The target is chorismate--pyruvate lyase from Mycobacteriaceae: MTECFLAGEEIHQLNRDLRILIATNGTLTRILGVVTGEEIAVQIIDQQIHPHDVDQWDQLSGGRILQRRVLLKGRTSGRRFVGAESLVAVDLLPPTIAADLTSTSAPIGEIMAASRLETFKEPADIWVAESPDWLAAATDQAPQERTVSRRYRIILDGQPVIVITEYFLDFETTAS

The starting minibinder is: HISPAEAKAQERLFDRYLFQLELMFRQAQQALAEAAGDPERRAEIFRQYDEASEQLEEQFQQAIEEVRRRAQ

The predicted pose of the binder on its target:
């Protein structure tokens, strides 16, 4: 149960676009572009490298943690569709991949896909809650009270190496 | 601008994709439940699901792009 969606009744009440976005196991940026009909731009809000700290990184093991927070925006409309936070166990990745993650603004998913590393995504956890403070600050808006959110891990060689948390903004939440 | 025919074609593709995603997810969930206590089988189920999901997404993207291209 903990490996799948929230209760099915709650999911079935969501708007179709949101149901697609939270159900996809592929590249969110790609499917977001298809769903919205526009090219998606990435804005980096914050990026830091931290020593391992169990309270903040209990889903990852080992080494330093890269934390990156981004907004996924429509390039044409400027609409802010998704806020995302990525936690990366950089010391578990090949040094060239770790360097690319820290030295470019490219989406983490694109870097990982180009890397030819054999990874897979675990089924996401999905919930509805108030959006985090960092996202409200980044968007210059009050926290969104009911934000559909999902979190999943990317596994390399049997170990979680990345945790991604996504907050879906600017979508109708209920089916009409 | 999109025409009513284009809008209908896109709507059908979105509905089909959502149906296929939800069906595939349910099948994976059932397989995972049947593989309780078998970590190697569960890992294989995850890989198969991830690969199938990626293929389905590519097919959906290509189909939508084709509908949009024809409308130009």
């Amino acid at each position: 149960m903990t490996e799948c969606f929230l209760a099915g009744e709650e999911i079935h009440q969501l708007n179709r676009d949101l149901r697609i976005l939270i159900a996809t196991n592929g590249t969110l940026t790609r499917i977001l572009g298809v769903v919205t009909g526009e090219e998606i731009a990435v804005q980096i809000i914050d990026q830091q490298i931290h020593p391992h700290d169990v309270d903040q990184w209990d889903q990852l093991s080992g080494g330093r943690i890269l934390q990156r927070r981004v907004l996924l925006k429509g390039r044409t409309s400027g609409r802010r569709f998704v806020g995302a936070e990525s936690l990366v166990a950089v010391d578990l990745l090949p040094p060239t991949i770790a360097a690319d993650l820290t030295s470019t603004s490219a989406p983490i998913g694109e870097i990982m896909a180009a890397s030819r590393l054999e990874t897979f995504k675990e089924p996401a956890d999905i919930w509805v809650a108030e959006s985090p403070d960092w996202l409200a600050a980044a968007t210059d808006q009050a926290p969104q009270e009911r934000t559909v959110s999902r979190r999943y891990r990317i596994i390399l060689d049997g170990q979680p190496v990345i945790v991604i948390t996504e907050y879906f903004l600017d979508f109708e939440t209920t089916a009409s | 601008h999109i025409s009513p025919a284009e809008a209908k074609a896109q709507e059908r593709l979105f509905d089909r994709y959502l149906f296929q995603l939800e069906l595939m997810f349910r099948q994976a969930q059932q397989a995972l439940a049947e593989a309780a206590g078998d970590p190697e089988r569960r890992a294989e189920i995850f890989r198969q699901y991830d690969e199938a999901s990626e293929q389905l997404e590519e097919q959906f993207q290509q189909a939508i792009e084709e509908v949009r291209r024809r409308a130009q």

All structures here come from a model, and their effects on binding are computed, not measured.

What happens if the binder's first helix takes Phe14 to Gln and Asp15 to Ser? Predicted affinity falls. Phe14 rests against the target's Arg16, Ile20 and Val35, and Asp15 forms a salt bridge with that arginine. The variant cannot be placed reliably, but giving up both hydrophobic bulk and charge is a plausible cost.

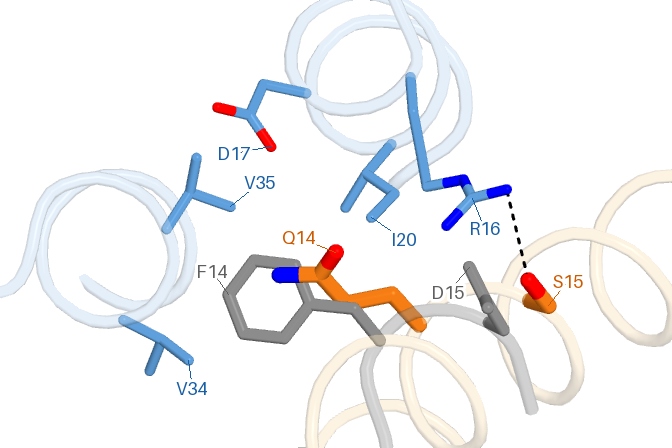
Phe14 to Gln and Asp15 to Ser near target Arg16, Ile20 and Val35, with old side chains gray, new ones orange and target residues blue. Only one of the repeated predictions is pictured each time, with dashes for its possible hydrogen bonds; some don't hold up in repeat predictions, and the text doesn't count them.

How about Gln29 to Phe with Arg68 to Thr? Predicted affinity is lower, and the binding geometry is uncertain. In the incumbent, still the starting design, Gln29 has no steady partner, while Arg68 hydrogen-bonds to the backbone of target Val34. Either swap could be responsible.

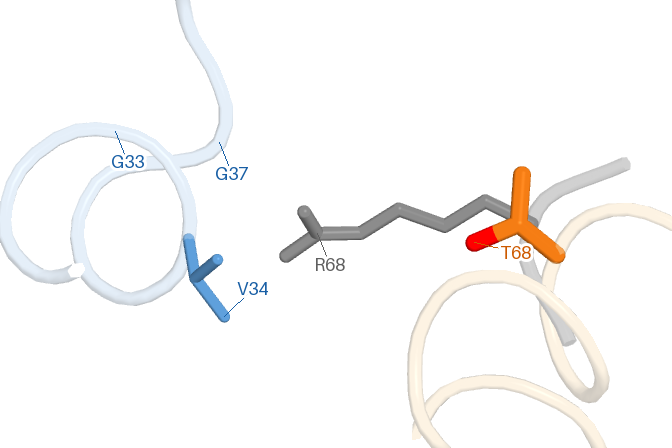
Arg68 to Thr beside target Gly33, Val34 and Gly37.

On the second helix, what do Tyr49 to Thr and Glu57 to Arg do? Predicted affinity hardly moves. Position 49 lets go of target Asn25, and position 57 trades contacts with target Gly26, Thr27 and Ile31 for a like-charged neighbor, Arg30. A new salt bridge from binder Asp50 to target Lys121 may compensate.

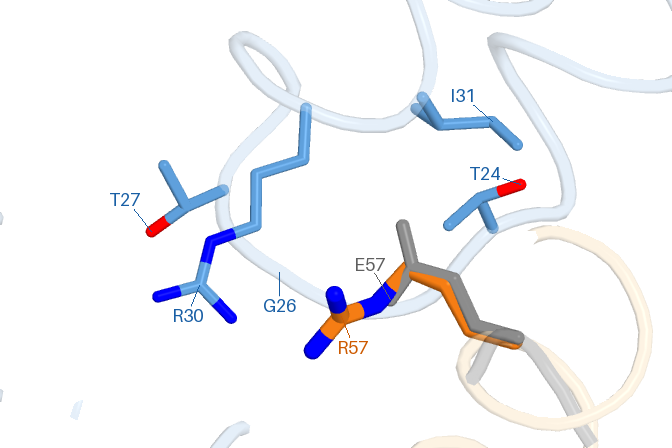
Glu57 to Arg near target Gly26, Thr27, Arg30 and Ile31.

And Leu32 to Met with Gln61 to Phe? Predicted affinity is about level, so the incumbent stays. Neither side chain at 32 steadily touches the target. Phe61 keeps the glutamine's contacts with target Arg30 and Val34 and adds Ile31, which binder Glu57 loses, perhaps an even exchange.

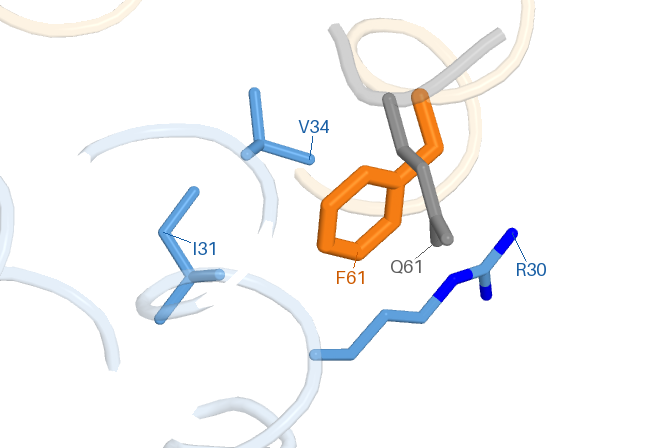
Gln61 to Phe beside target Arg30, Ile31 and Val34.

What if Phe14 to Trp accompanies Glu57 to Arg? Predicted affinity falls sharply, and no dependable placement emerges. Arg57 is tolerated in an earlier step, so suspicion rests on tryptophan, which may be too large for phenylalanine's place among target Arg16, Ile20 and Val35.

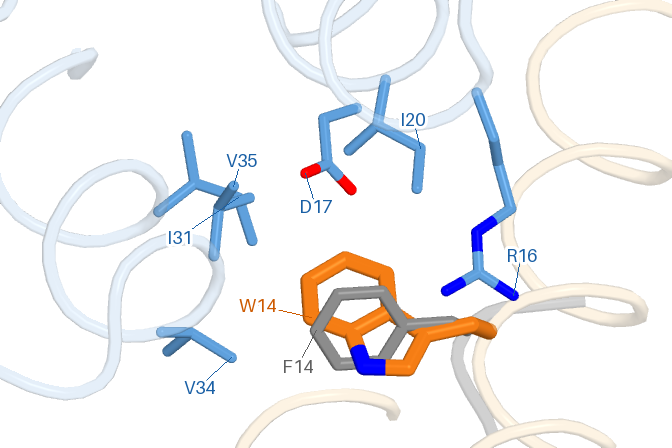
Phe14 to Trp among target Arg16, Ile20 and Val35.

What about two tryptophans, Asp15 to Trp and Glu58 to Trp? Predicted affinity is lower. Glu58 only grazes target Arg30, but replacing Asp15 again removes the charge paired with target Arg16. That may explain the loss, though the variant's own contacts are uncertain.

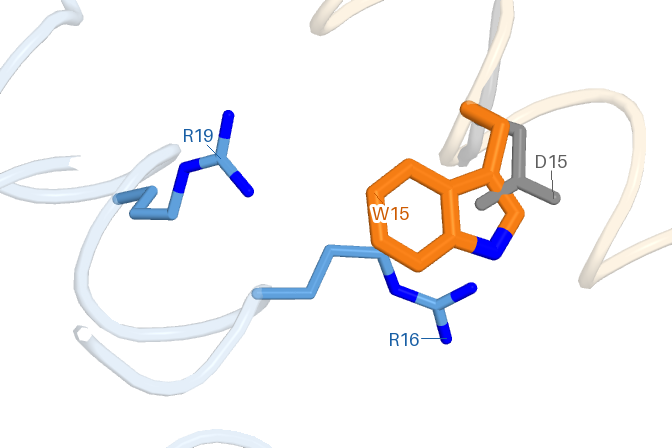
Asp15 to Trp near target Arg16 and Arg19, with the variant laid onto the earlier design's pose.

Where do Phe14 to Met and Phe25 to Asn lead? Predicted affinity rises greatly, making this the incumbent. Met14 keeps the contacts with target Arg16, Ile20 and Val35, where its flexible chain may fit more easily. Binder Phe25 has no steady partner, whereas asparagine there hydrogen-bonds to the backbone of target Ala23. The credit cannot be divided between them.

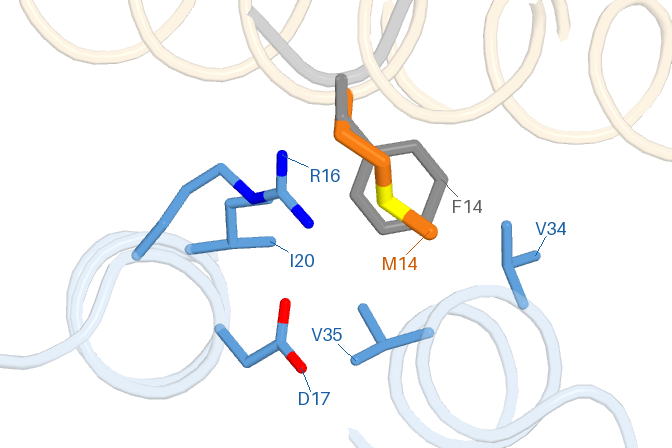
Phe14 to Met among target Arg16, Ile20 and Val35.

How does the design take Phe46 to Leu and Phe60 to Asn? Predicted affinity is far lower. Leu46 still meets target Phe120 and adds Glu122, but Asn60 gives up the ring's contact with target Val34 and only brushes Ile31. Lost hydrophobic cover is a likely cause, although polar links to target Asn25 and Arg30 also disappear.

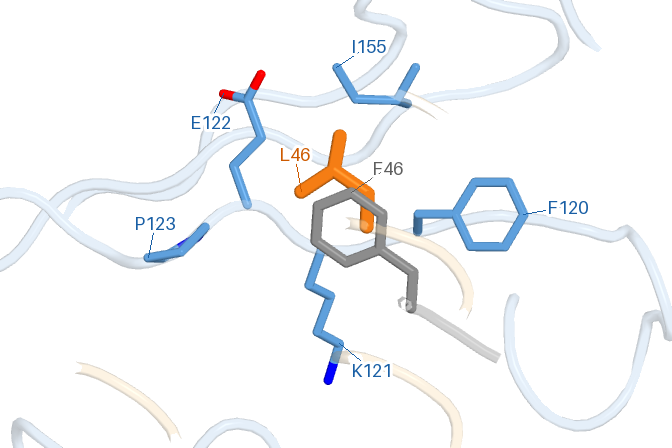
Phe46 to Leu beside target Phe120 and Glu122.

What comes of Glu11 to Ile with Phe46 to Tyr? Predicted affinity falls. Position 11 still only skims target Arg16, while Tyr46 extends from target Phe120 to Glu122 and Pro123. These added contacts do not explain the decline.

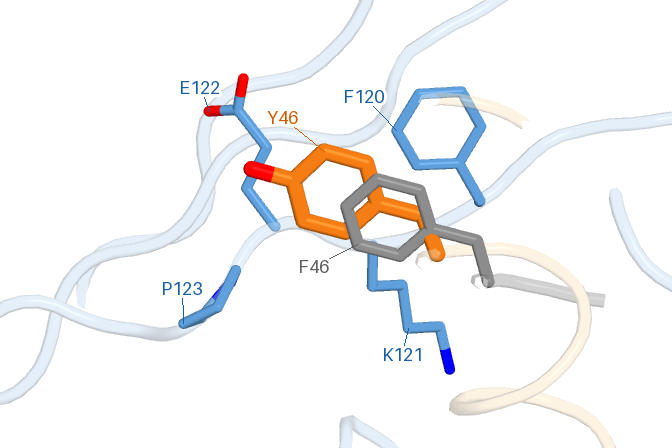
Phe46 to Tyr beside target Phe120, Glu122 and Pro123.

What if two side chains shorten, Glu11 to Ser and Glu58 to Asp? Predicted affinity is higher, and both swaps carry forward. Each glutamate makes only glancing contact with a target arginine. Now Ser11 hydrogen-bonds to target Arg16, and Asp58 takes over from binder Glu54 in a salt bridge with target Arg30, which also bonds to binder Gln61. Placement seems to matter more than reach.

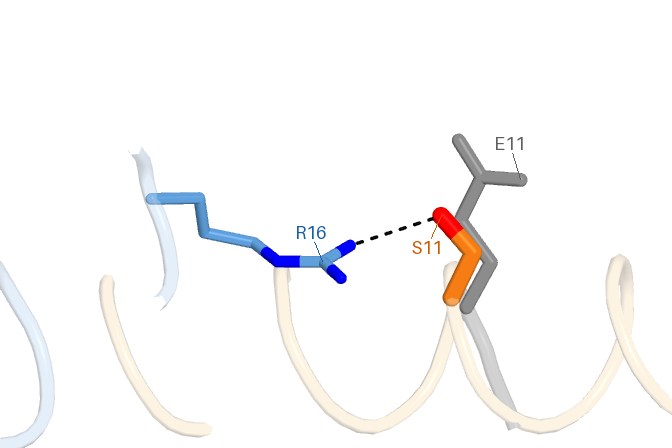
Glu11 to Ser beside target Arg16.

Do changes as small as Tyr17 to Phe and Asp50 to Asn register? Predicted affinity rises, giving a new incumbent. Phe17 stays against target Ile20, shedding a hydroxyl beside that nonpolar residue. Asn50 keeps the hydrogen bond to target Asn25 and adds one to the backbone of Thr119, plausibly because an amide can donate where a carboxylate cannot. Either or both may help.

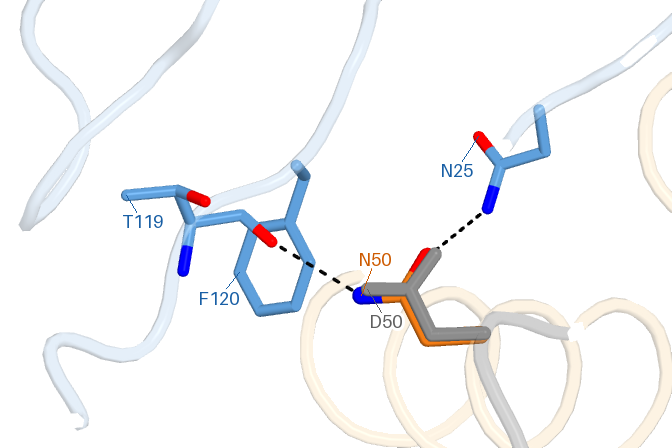
Asp50 to Asn near target Asn25, Thr119 and Phe120.

What follows from Glu22 to Gln and Ser53 to Met? This step lowers predicted affinity. Neutral Gln22 loses the salt bridge to target Arg19, and Met53 touches target Asn25 without serine's hydrogen bond. New packing elsewhere apparently cannot repay the polar losses.

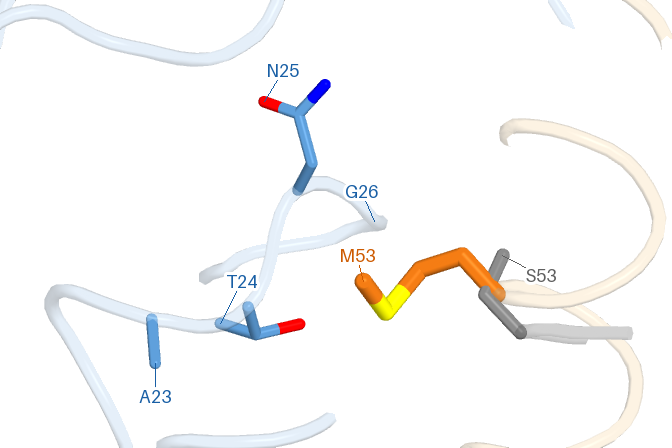
Ser53 to Met beside target Thr24, Asn25 and Gly26.

And Leu21 to Asp with Ser53 to Leu? Again predicted affinity falls. Leu21 lies against target Ala23 and Thr24, while aspartate hydrogen-bonds to target Thr24 and Asn25. Leu53 lacks serine's hydrogen bond, and the binder shifts, losing its links to target Arg19 and the Ala23 backbone. The new bonds may not be worth that rearrangement.

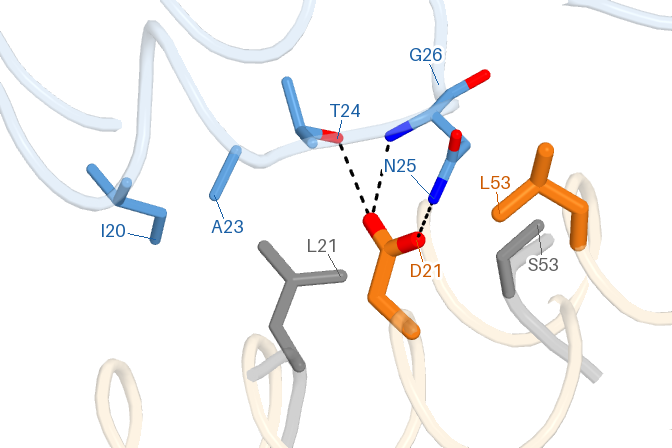
Leu21 to Asp and Ser53 to Leu around target Ala23, Thr24, Asn25 and Gly26.

How do the binder swaps Asn25 to Arg and Tyr49 to Thr fare? Predicted affinity is lower. Arg25 forfeits the backbone hydrogen bond to target Ala23, and Thr49 loses touch with the target's own Asn25. Since Thr49 is tolerated earlier, the arginine is the likelier cause.

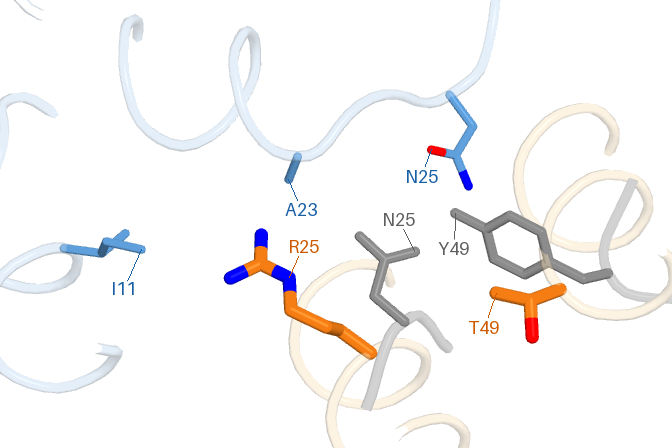
Binder Asn25 to Arg and Tyr49 to Thr near target Ile11, Ala23 and Asn25.

What of Ala43 to Glu with Tyr49 to Asn? Predicted affinity is essentially unchanged, and neither swap is kept. Position 43 still touches target Phe120, and Asn49 replaces packing against target Asn25 with a hydrogen bond. Neighboring bonds rearrange, with gains and losses that seem to cancel.

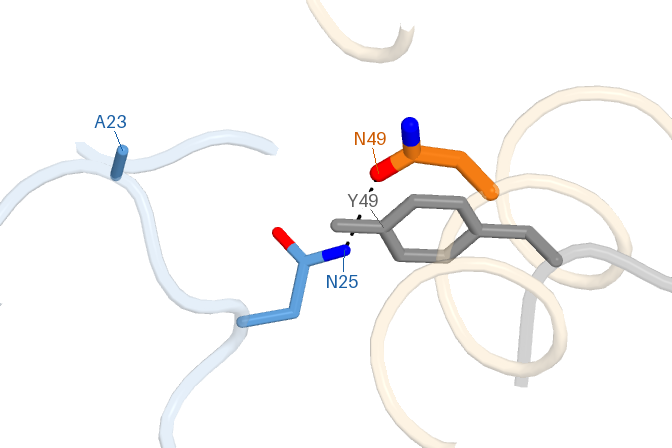
Tyr49 to Asn beside target Ala23 and Asn25.

Back on the first helix, what do Leu18 to Asp and Leu21 to Phe bring? Predicted affinity falls steeply. Leu18 sits against target Arg19 and Ile20. Aspartate forms a salt bridge with that arginine, but binder Glu22 loses its own. Phe21 adds target Ile20 to leucine's contacts, while binder Phe17 loses it. Charge beside a hydrophobic residue and crowding by the ring could both hurt.

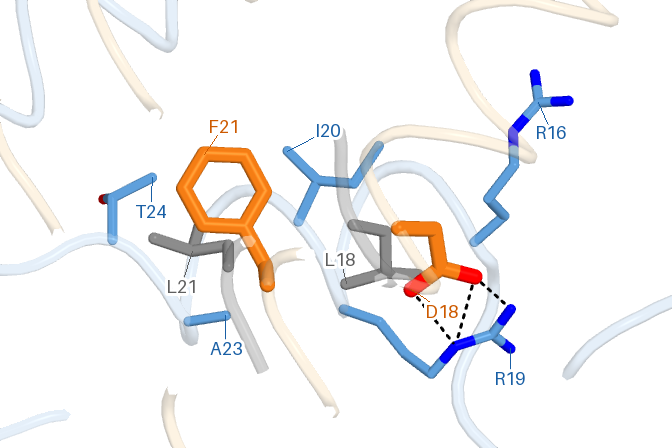
Leu18 to Asp and Leu21 to Phe near target Arg19, Ile20, Ala23 and Thr24.

What happens with Phe46 to Gln and Arg68 to Gln? Predicted affinity holds about steady, and the incumbent remains. Gln46 still leans on target Phe120, while Gln68 drops the backbone bond to target Val34. Neither the ring nor that bond appears essential.

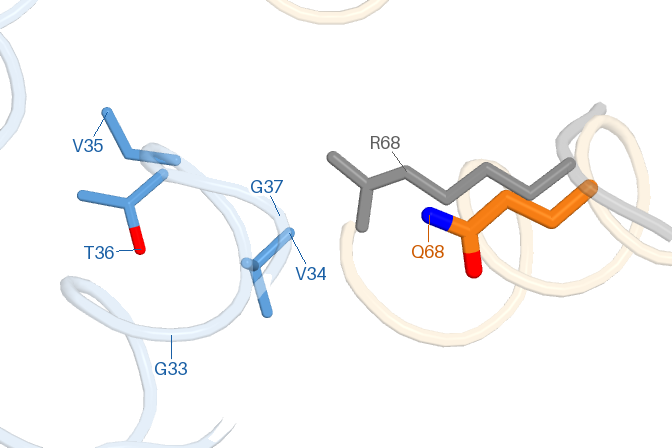
Arg68 to Gln near target Gly33, Val34 and Val35.

The best design, with predicted affinity far higher than the start and a confidently modelled interface, carries Glu11 to Ser, Phe14 to Met, Tyr17 to Phe, Phe25 to Asn, Asp50 to Asn and Glu58 to Asp: HISPAEAKAQSRLMDRFLFQLELMNRQAQQALAEAAGDPERRAEIFRQYNEASEQLEDQFQQAIEEVRRRAQ

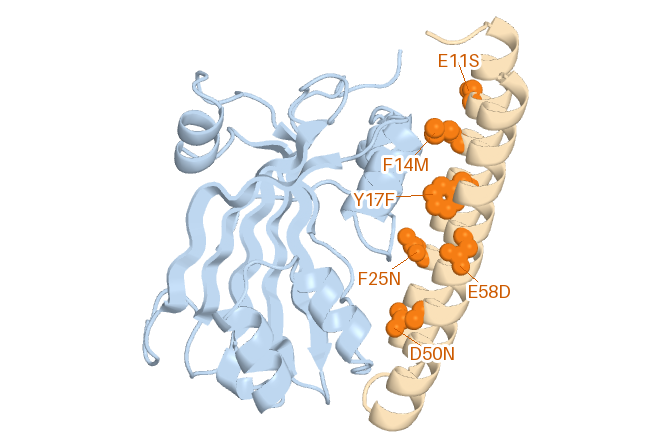
The final complex, with the target pale blue, the binder pale orange and side chains that differ from the start as orange spheres.

So what does this target want? The predictions favor hydrophobic cover for its Ile20, Val34 and Val35, supplied by binder Met14, Phe17, Leu18, Phe60 and Ile64, with Leu21 against target Ala23 and Thr24. They favor acids at binder positions 15, 22 and 58, facing target Arg16, Arg19 and Arg30 respectively. They also favor compact hydrogen-bonding residues: Ser11 for target Arg16, binder Asn25 for the target's Ala23 backbone, and Asn50 and Ser53 for target Asn25. Binder positions 46, 49 and 68 tolerate some substitutions.

The predictions disfavor designs with glutamine or tryptophan at binder position 14, polar replacements at 18 or 60, aspartate or phenylalanine at 21, bulk at 25 or 53, or no acid at 15 or 22. Because the swaps come in pairs, each single-position preference remains an inference.